# Nanobody Recognition of the Transcriptional Regulator MntR

Target, MntR from Spirochaetota: MTQSLEDYIEAIYILSRETGYTRVKGIAEKLHVSRPSVIQALKHLSENGFITQERYGYIHLTETGKQTATQVLKRHQTLTQFLITLGVSPEVAEKDACRIEHVVSQETMNTIEKFLHSQTKPKKRK

Starting nanobody, numbered sequentially along the chain: QVQLQESGGGLVQAGGSLRLSCAASGNIFETYVLGWYRQAPGKEREFVAAITLNGVTKYADSVKGRFTISRDNAKNTVYLQMNSLKPEDTAVYYCASFPLGYWGQGTQVTVSS

Predicted starting complex, target first:
Amino acid sequence: MTQSLEDYIEAIYILSRETGYTRVKGIAEKLHVSRPSVIQALKHLSENGFITQERYGYIHLTETGKQTATQVLKRHQTLTQFLITLGVSPEVAEKDACRIEHVVSQETMNTIEKFLHSQTKPKKRK
Amino acid sequence: QVQLQESGGGLVQAGGSLRLSCAASGNIFETYVLGWYRQAPGKEREFVAAITLNGVTKYADSVKGRFTISRDNAKNTVYLQMNSLKPEDTAVYYCASFPLGYWGQGTQVTVSS
């Protein structure tokens, strides 16, 4: 899945959790892209079984779509957490995490998660 | 089904203090960086403060030293303590998650001169 398609599936997941559905306009606004670009991405997602489109323009994730979206979102959340922990501003961290999440290996993500876990625990007492 | 809910806004004189609260659903509180944005009339929404799950804080330059963000994991709540308030702090304050956020409804803070 391309970087831009992962961004779309993540946006659909977030938007759908608040209202139970989403539409082209909402996706375009959230991602700051044109409606034609959204329509093209939705065609690819639908053809690959990640979404369904119903009447009145409602867009829903399939089970496969939900699984993919939650994986992408989890990577985005972890990287945002990490970059802010390193001192990056939240706006920059969110943007850079979005760019990084699509290309980083699972080994790197696992290592980052372990590091973040060690930062949340108090020092051990002897 | 409110996922982020702000409270604590109001009218205060310059130099005064307010404490904002953001109650979050457990899954949002446990997985997202939480923080605050604000928007004054006719201006773009701007970042104010954020706190990570492990307690690392970040502030906009305009509020450093005056505002303190904190979290209470037992209550799934994030707080913004605002001291030495200025008329320029007048805005609607939104609780937000990072990334690709959930947003609260906003709470008005008005600082009179």

All structures and outcomes here come from computer prediction, not from laboratory measurement.

## Round 1: Thr31→Ile + Ala50→His + Leu53→Ile + Gly101→Asn

The starting nanobody is the template, the design to be edited and compared against. Its Ala50 and Leu53, in CDR2, rest on the target's Pro90 and Gln81 respectively, while Thr31 (CDR1) and Gly101 (CDR3) only graze the target's Gln77 and Lys30.

Predicted affinity falls sharply, and no reliable binding pose emerges. Histidine may be too bulky beside the target's Pro90, but any of the replacements could be responsible.

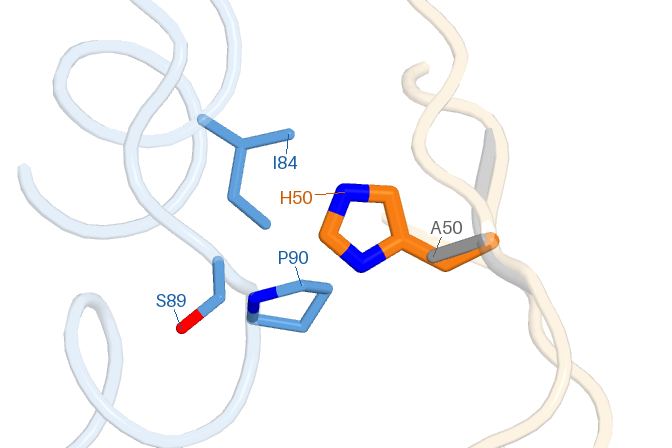
Ala50→His, overlaid on the template's pose near the target's Ile84, Ser89 and Pro90, with the old side chain gray, the new one orange and target residues blue. The close-ups each come from a single predicted structure, whose polar contacts are dashed; the description keeps to bonds found in a majority of the models.

## Round 2: Tyr32→Leu + Thr52→Pro + Leu53→Tyr + Tyr102→Phe

Tyr32 (CDR1) lies against the target's Gln77, Thr52 (CDR2) against its Gln81 and Ile84, and Leu53 against its Gln81. Tyr102 (CDR3) touches the target's Ile14 and hydrogen-bonds to its Arg17.

Predicted affinity falls, and the pose is uncertain. Proline restricts the backbone and phenylalanine lacks tyrosine's hydroxyl, so several causes are plausible.

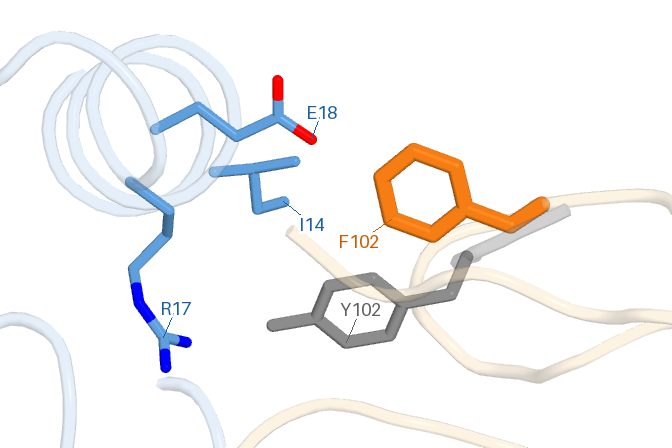
Tyr102→Phe beside the target's Ile14, Arg17 and Glu18.

## Round 3: Thr31→Leu + Val33→Ile + Leu53→Ile + Asn54→Ser

Thr31 sits at the edge of the interface. Val33 (CDR1) meets the target's Gln81 and Ile84, Leu53 donates or accepts a backbone hydrogen bond with its Gln81, and Asn54 (CDR2) touches its Gln119 and Thr120.

Although the changes are mostly conservative, predicted affinity falls. With no dependable pose, the contacts offer no explanation.

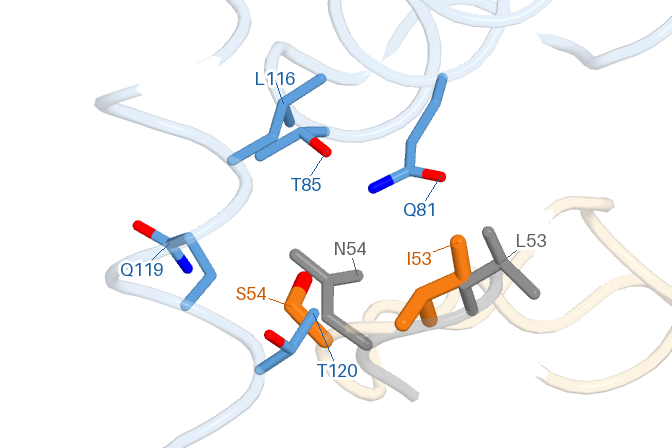
Asn54→Ser and Leu53→Ile near the target's Gln81, Thr85, Leu116, Gln119 and Thr120.

## Round 4: Tyr32→Leu

This replacement alone removes the CDR1 ring that leans on the target's Gln77.

The result is a fall in predicted affinity and an unresolved pose. Leucine probably cannot reproduce tyrosine's flat surface or polar tip, which could also account for round 2.

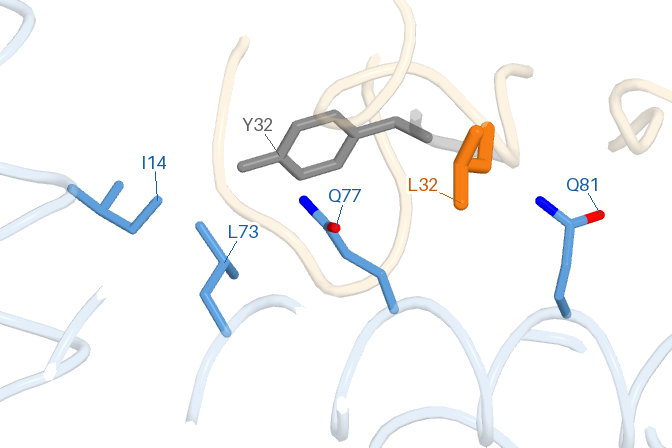
Tyr32→Leu, overlaid on the template's pose near the target's Ile14, Leu73, Gln77 and Gln81.

## Round 5: Glu30→Asp + Lys58→Asn

Glu30 (CDR1) has no lasting contact with the target. Lys58 (CDR2) hydrogen-bonds to the backbone of the target's Gly87 and lies along its Ser89 and Pro90.

Predicted affinity holds steady, and the template stays. Asp30 also makes no lasting contact, while Asn58 keeps only the target's Pro90. The lysine's charge and hydrogen bond appear dispensable.

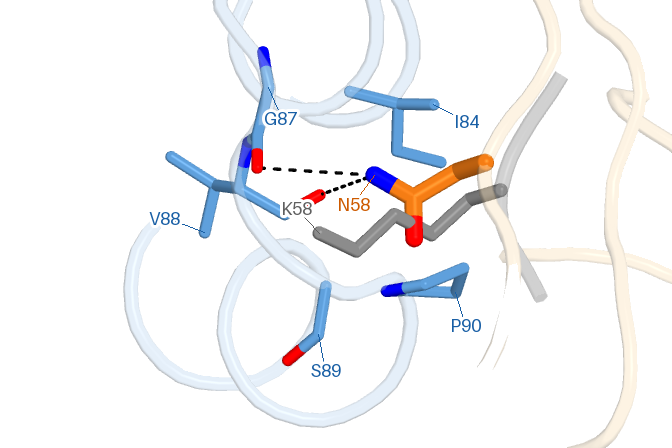
Lys58→Asn beside the target's Ile84 and its loop from Gly87 to Pro90.

## Round 6: Val33→Thr + Tyr102→Glu

Val33 contacts the target's Gln81 and Ile84, and Tyr102 spans its Ile14 and Arg17.

Predicted affinity is essentially unchanged, so neither replacement is kept. Thr33 retains the target's Ile84, Glu102 forms a salt bridge with its Arg17, and Asn54 loses its Gln119. Threonine may be tolerated because it mimics valine's branched shape, or the salt bridge may offset lost packing.

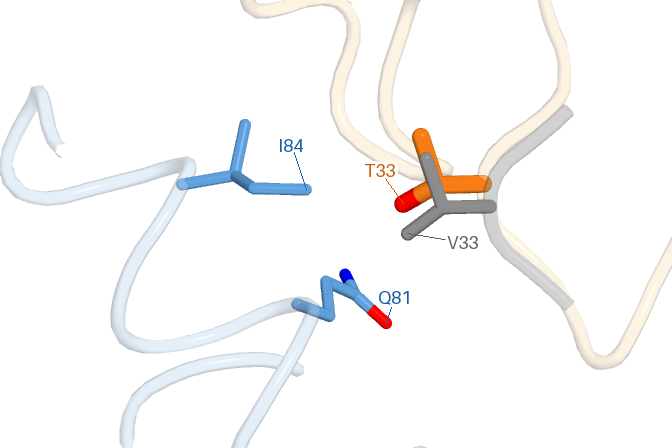
Val33→Thr beside the target's Gln81 and Ile84.

## Round 7: Tyr32→Thr + Ala50→Met

Tyr32, on the target's Gln77, becomes smaller, while Ala50, on its Pro90, becomes longer.

Predicted affinity falls, and the model cannot place the nanobody with confidence. Losing the tyrosine may suffice, as in round 4, so methionine's effect remains unknown.

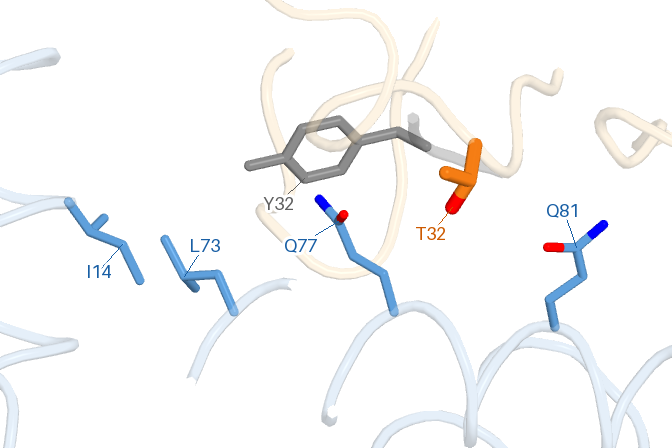
Tyr32→Thr near the target's Ile14, Leu73, Gln77 and Gln81.

## Round 8: Asn54→Lys + Pro99→Thr

Asn54 touches the target's Gln119 and Thr120. Pro99, in CDR3, nestles among the target's His76, Gln77, Thr80 and Glu94.

This pair lowers predicted affinity and leaves the pose in doubt. Proline's ring probably both fills that hollow and stiffens the loop, although the new lysine could contribute to the loss.

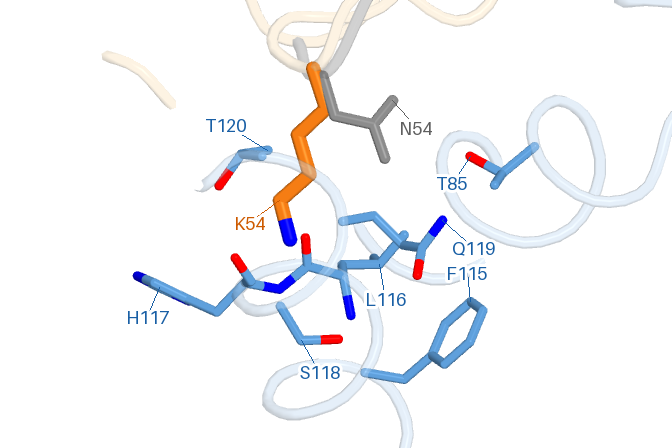
Asn54→Lys, overlaid on the template's pose near the target's Thr85 and Phe115 through Thr120.

## Round 9: Thr52→Gly + Leu53→Thr + Pro99→Leu + Gly101→Ser

Thr52 and Leu53 both lie on the target's Gln81, with Thr52 also reaching its Ile84. Pro99 occupies the hollow by the target's His76, and Gly101 brushes its Lys30.

Predicted affinity falls, with no trustworthy pose. Trimming CDR2 while altering the backbone preferences of CDR3 may disturb both loops.

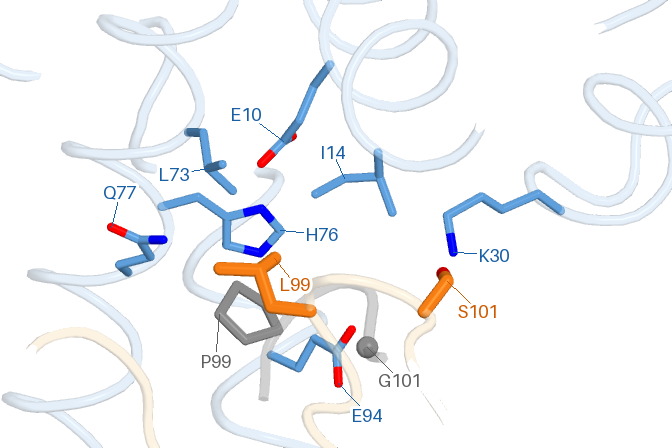
Pro99→Leu and Gly101→Ser, overlaid on the template's pose near the target's Glu10, Lys30, His76, Gln77 and Glu94.

## Round 10: Tyr102→His

Tyr102 rests on the target's Ile14 and hydrogen-bonds to its Arg17.

Predicted affinity rises, and this variant becomes the template. His102 gives up the packing on the target's Ile14, but lies against its Arg17 and still hydrogen-bonds to it. A compact polar ring seems to suit that arginine, though the contacts only partly explain the gain.

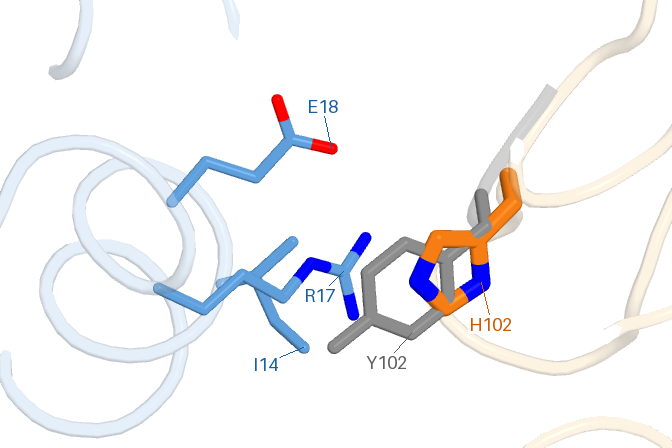
Tyr102→His beside the target's Ile14, Arg17 and Glu18.

## Round 11: Val33→Gln + Leu53→Phe

Both original side chains press on the target's Gln81, and Val33 also meets its Ile84.

A steep fall in predicted affinity follows, and no convincing pose is found. Both new residues are larger and may crowd this target helix, but their effects cannot be separated.

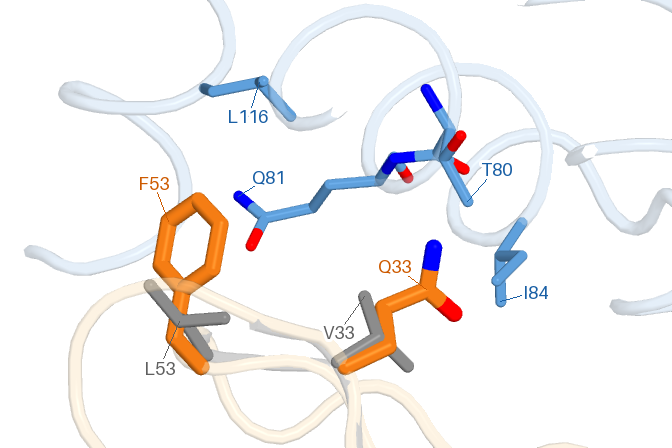
Val33→Gln and Leu53→Phe, overlaid on the template's pose near the target's Thr80, Gln81, Ile84 and Leu116.

## Round 12: Ala50→Val

In the current template, Ala50 only just reaches the target's Pro90.

Predicted affinity falls, and the pose becomes uncertain. Valine's extra methyl groups may fit poorly among these particular neighbors, though no contacts are available to confirm it.

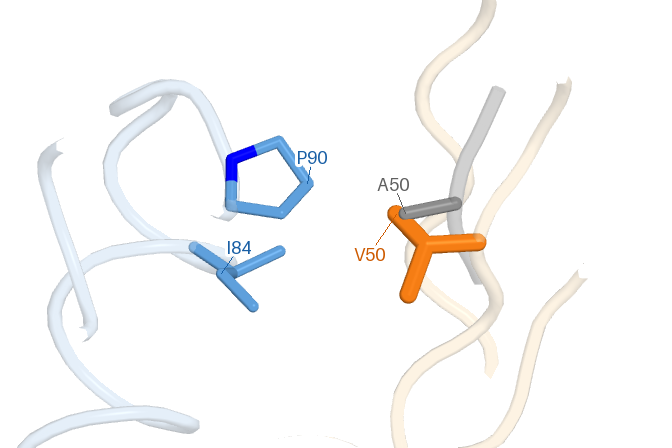
Ala50→Val beside the target's Ile84 and Pro90.

## Round 13: Val56→Tyr + Phe98→Arg

Val56 (CDR2) touches the target's Thr85, and Phe98 (CDR3) lies on its Pro90.

Together they raise predicted affinity, and both enter the template. Tyr56 keeps the target's Thr85, extends to its Pro122 and hydrogen-bonds to its Gln119. Arg98 forms a salt bridge with the target's Glu94. Broader ring packing and charge pairing are both plausible sources of the gain.

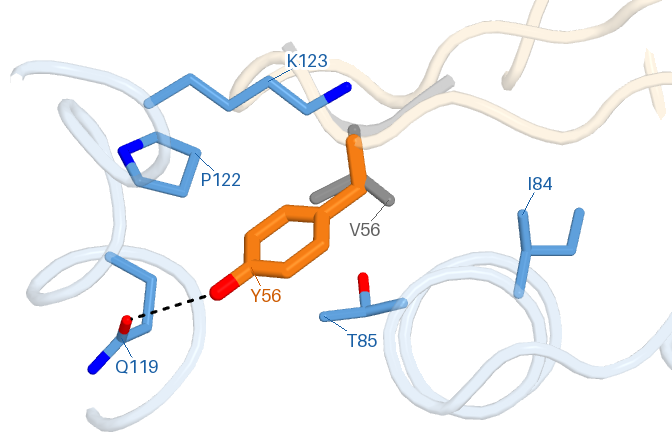
Val56→Tyr near the target's Ile84, Thr85, Gln119, Pro122 and Lys123.

## Round 14: Gly101→Pro + His102→Phe

Both CDR3 residues now make only glancing contact, Gly101 with the target's Lys30 and His102 with its Ile14 and Arg17.

Predicted affinity falls. Pro101 gains the target's Ile14 and a backbone hydrogen bond to its Arg17, on which Phe102 also rests. However, the nanobody's Leu100 loses its packing on the target's Glu10 and its backbone bond to the target's Glu94. The new contacts may come at the cost of reshaping the loop.

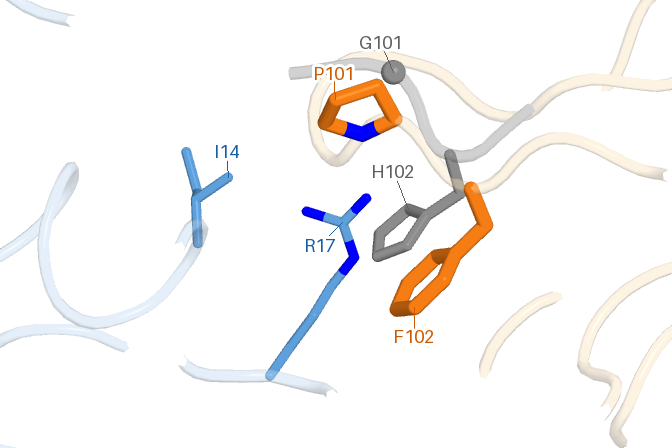
Gly101→Pro and His102→Phe beside the target's Ile14 and Arg17.

## Round 15: Tyr32→Phe + Thr52→Gly + Leu100→Ile + Gly101→Ser

In this template, Tyr32 lies on the target's Gln77 and hydrogen-bonds to its Arg17, while Thr52 meets its Gln81 and Ile84. Leu100 touches the target's Glu10, Ile14 and His76 and makes a backbone bond to its Glu94. Gly101 skims the target's Lys30.

Predicted affinity falls a long way, and no pose is well supported. Removing Tyr32's hydroxyl and Thr52's side chain while changing CDR3 probably weakens several supports at once.

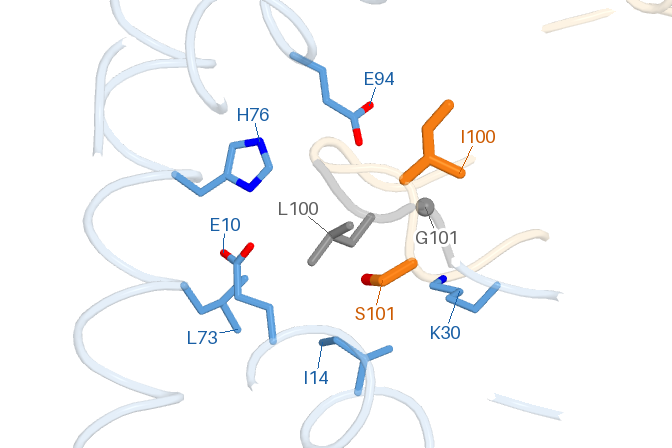
Leu100→Ile and Gly101→Ser, overlaid on the template's pose near the target's Glu10, Ile14, Lys30, His76 and Glu94.

## Round 16: Val33→Ser

Val33 sets its branched side chain against the target's Gln81 and Ile84.

This single replacement brings a large fall in predicted affinity, with no settled pose. Threonine was tolerated in round 6, albeit in another context, which suggests that branched bulk matters more here than strict hydrophobicity.

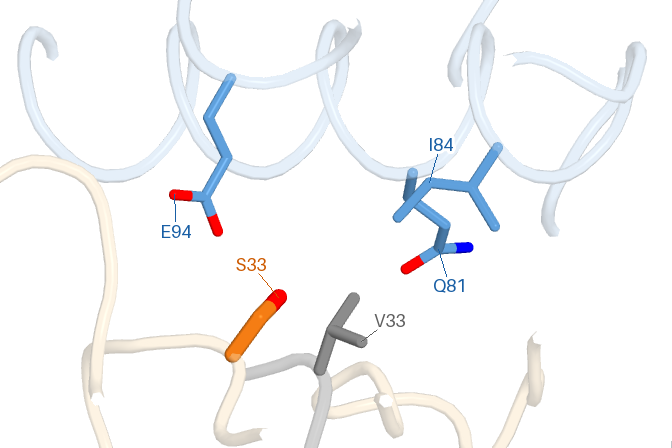
Val33→Ser near the target's Gln81, Ile84 and Glu94.

## Round 17: Thr31→Ser + Ala50→Val + Leu53→Ile + Lys58→Phe

Thr31 and Ala50 lightly touch the target's Gln77 and Pro90 respectively. Leu53 rests on the target's Gln81 and bonds to it through the backbone. Lys58 lies on the target's Ser89 and hydrogen-bonds to the backbone of its Gly87.

Predicted affinity rises, and all four replacements are kept. Phe58 covers the target's Val88, Ser89 and Pro90, Val50 meets its Ile84 and Pro90, and Ile53 preserves the contacts with its Gln81. Ser31 and Tyr32 gain backbone bonds to that glutamine, while Tyr32 also hydrogen-bonds to the target's Gln77 and Val33 reaches its Thr80. Meanwhile Asn54, Tyr56 and Leu100 lose hydrogen bonds to the target's Leu116, Gln119 and Glu94 respectively.

Val50 lowered predicted affinity alone in round 12, so it may need Phe58 beside it to form a continuous nonpolar patch, or the other changes may outweigh its cost. No single replacement can take the credit.

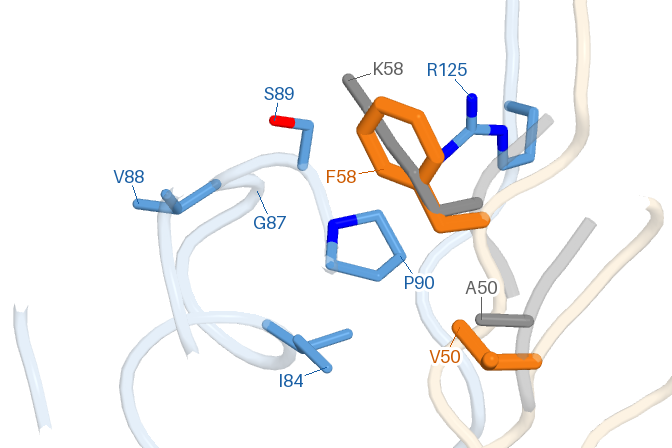
Lys58→Phe and Ala50→Val near the target's Ile84, Gly87 through Pro90, and Arg125.

## The resulting design

The best design overall comes from round 17: QVQLQESGGGLVQAGGSLRLSCAASGNIFESYVLGWYRQAPGKEREFVAVITINGYTFYADSVKGRFTISRDNAKNTVYLQMNSLKPEDTAVYYCASRPLGHWGQGTQVTVSS

It carries Thr31→Ser + Ala50→Val + Leu53→Ile + Val56→Tyr + Lys58→Phe + Phe98→Arg + Tyr102→His. Its predicted affinity is far above that of the start, although the modelled interface is only moderately certain.

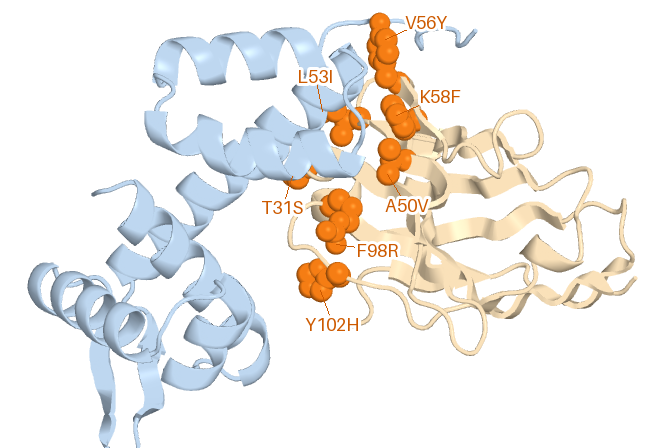
The final complex, with the target pale blue, the nanobody pale orange and side chains that differ from the start as orange spheres.

## What MntR asks of a binder

Along the target helix bearing Gln77, Thr80, Gln81 and Ile84, the predictions favor tyrosine at nanobody position 32 and a small branched residue at 33. Thr52 and an aliphatic residue at 53 complete this face, with backbone hydrogen bonds engaging the target's Gln81.

Around the target's Ile84 and Pro90, they favor a nonpolar patch of Val50 and Phe58 alongside framework Phe47, with Tyr56 reaching the target's Thr85 and Pro122. In CDR3, they favor Arg98 opposite the target's Glu94, Pro99 and Leu100 against its His76, and Gly101 followed by a small polar ring, His102, at its Arg17. Of the retained replacements, only His102 shows a benefit on its own.

The predictions argue against leucine at 32, serine at 33, and valine at 50 as an isolated change. With less certainty, because the changes came in groups, they also discourage large residues at 33 or 53 and any replacement of Thr52, Pro99 or Gly101.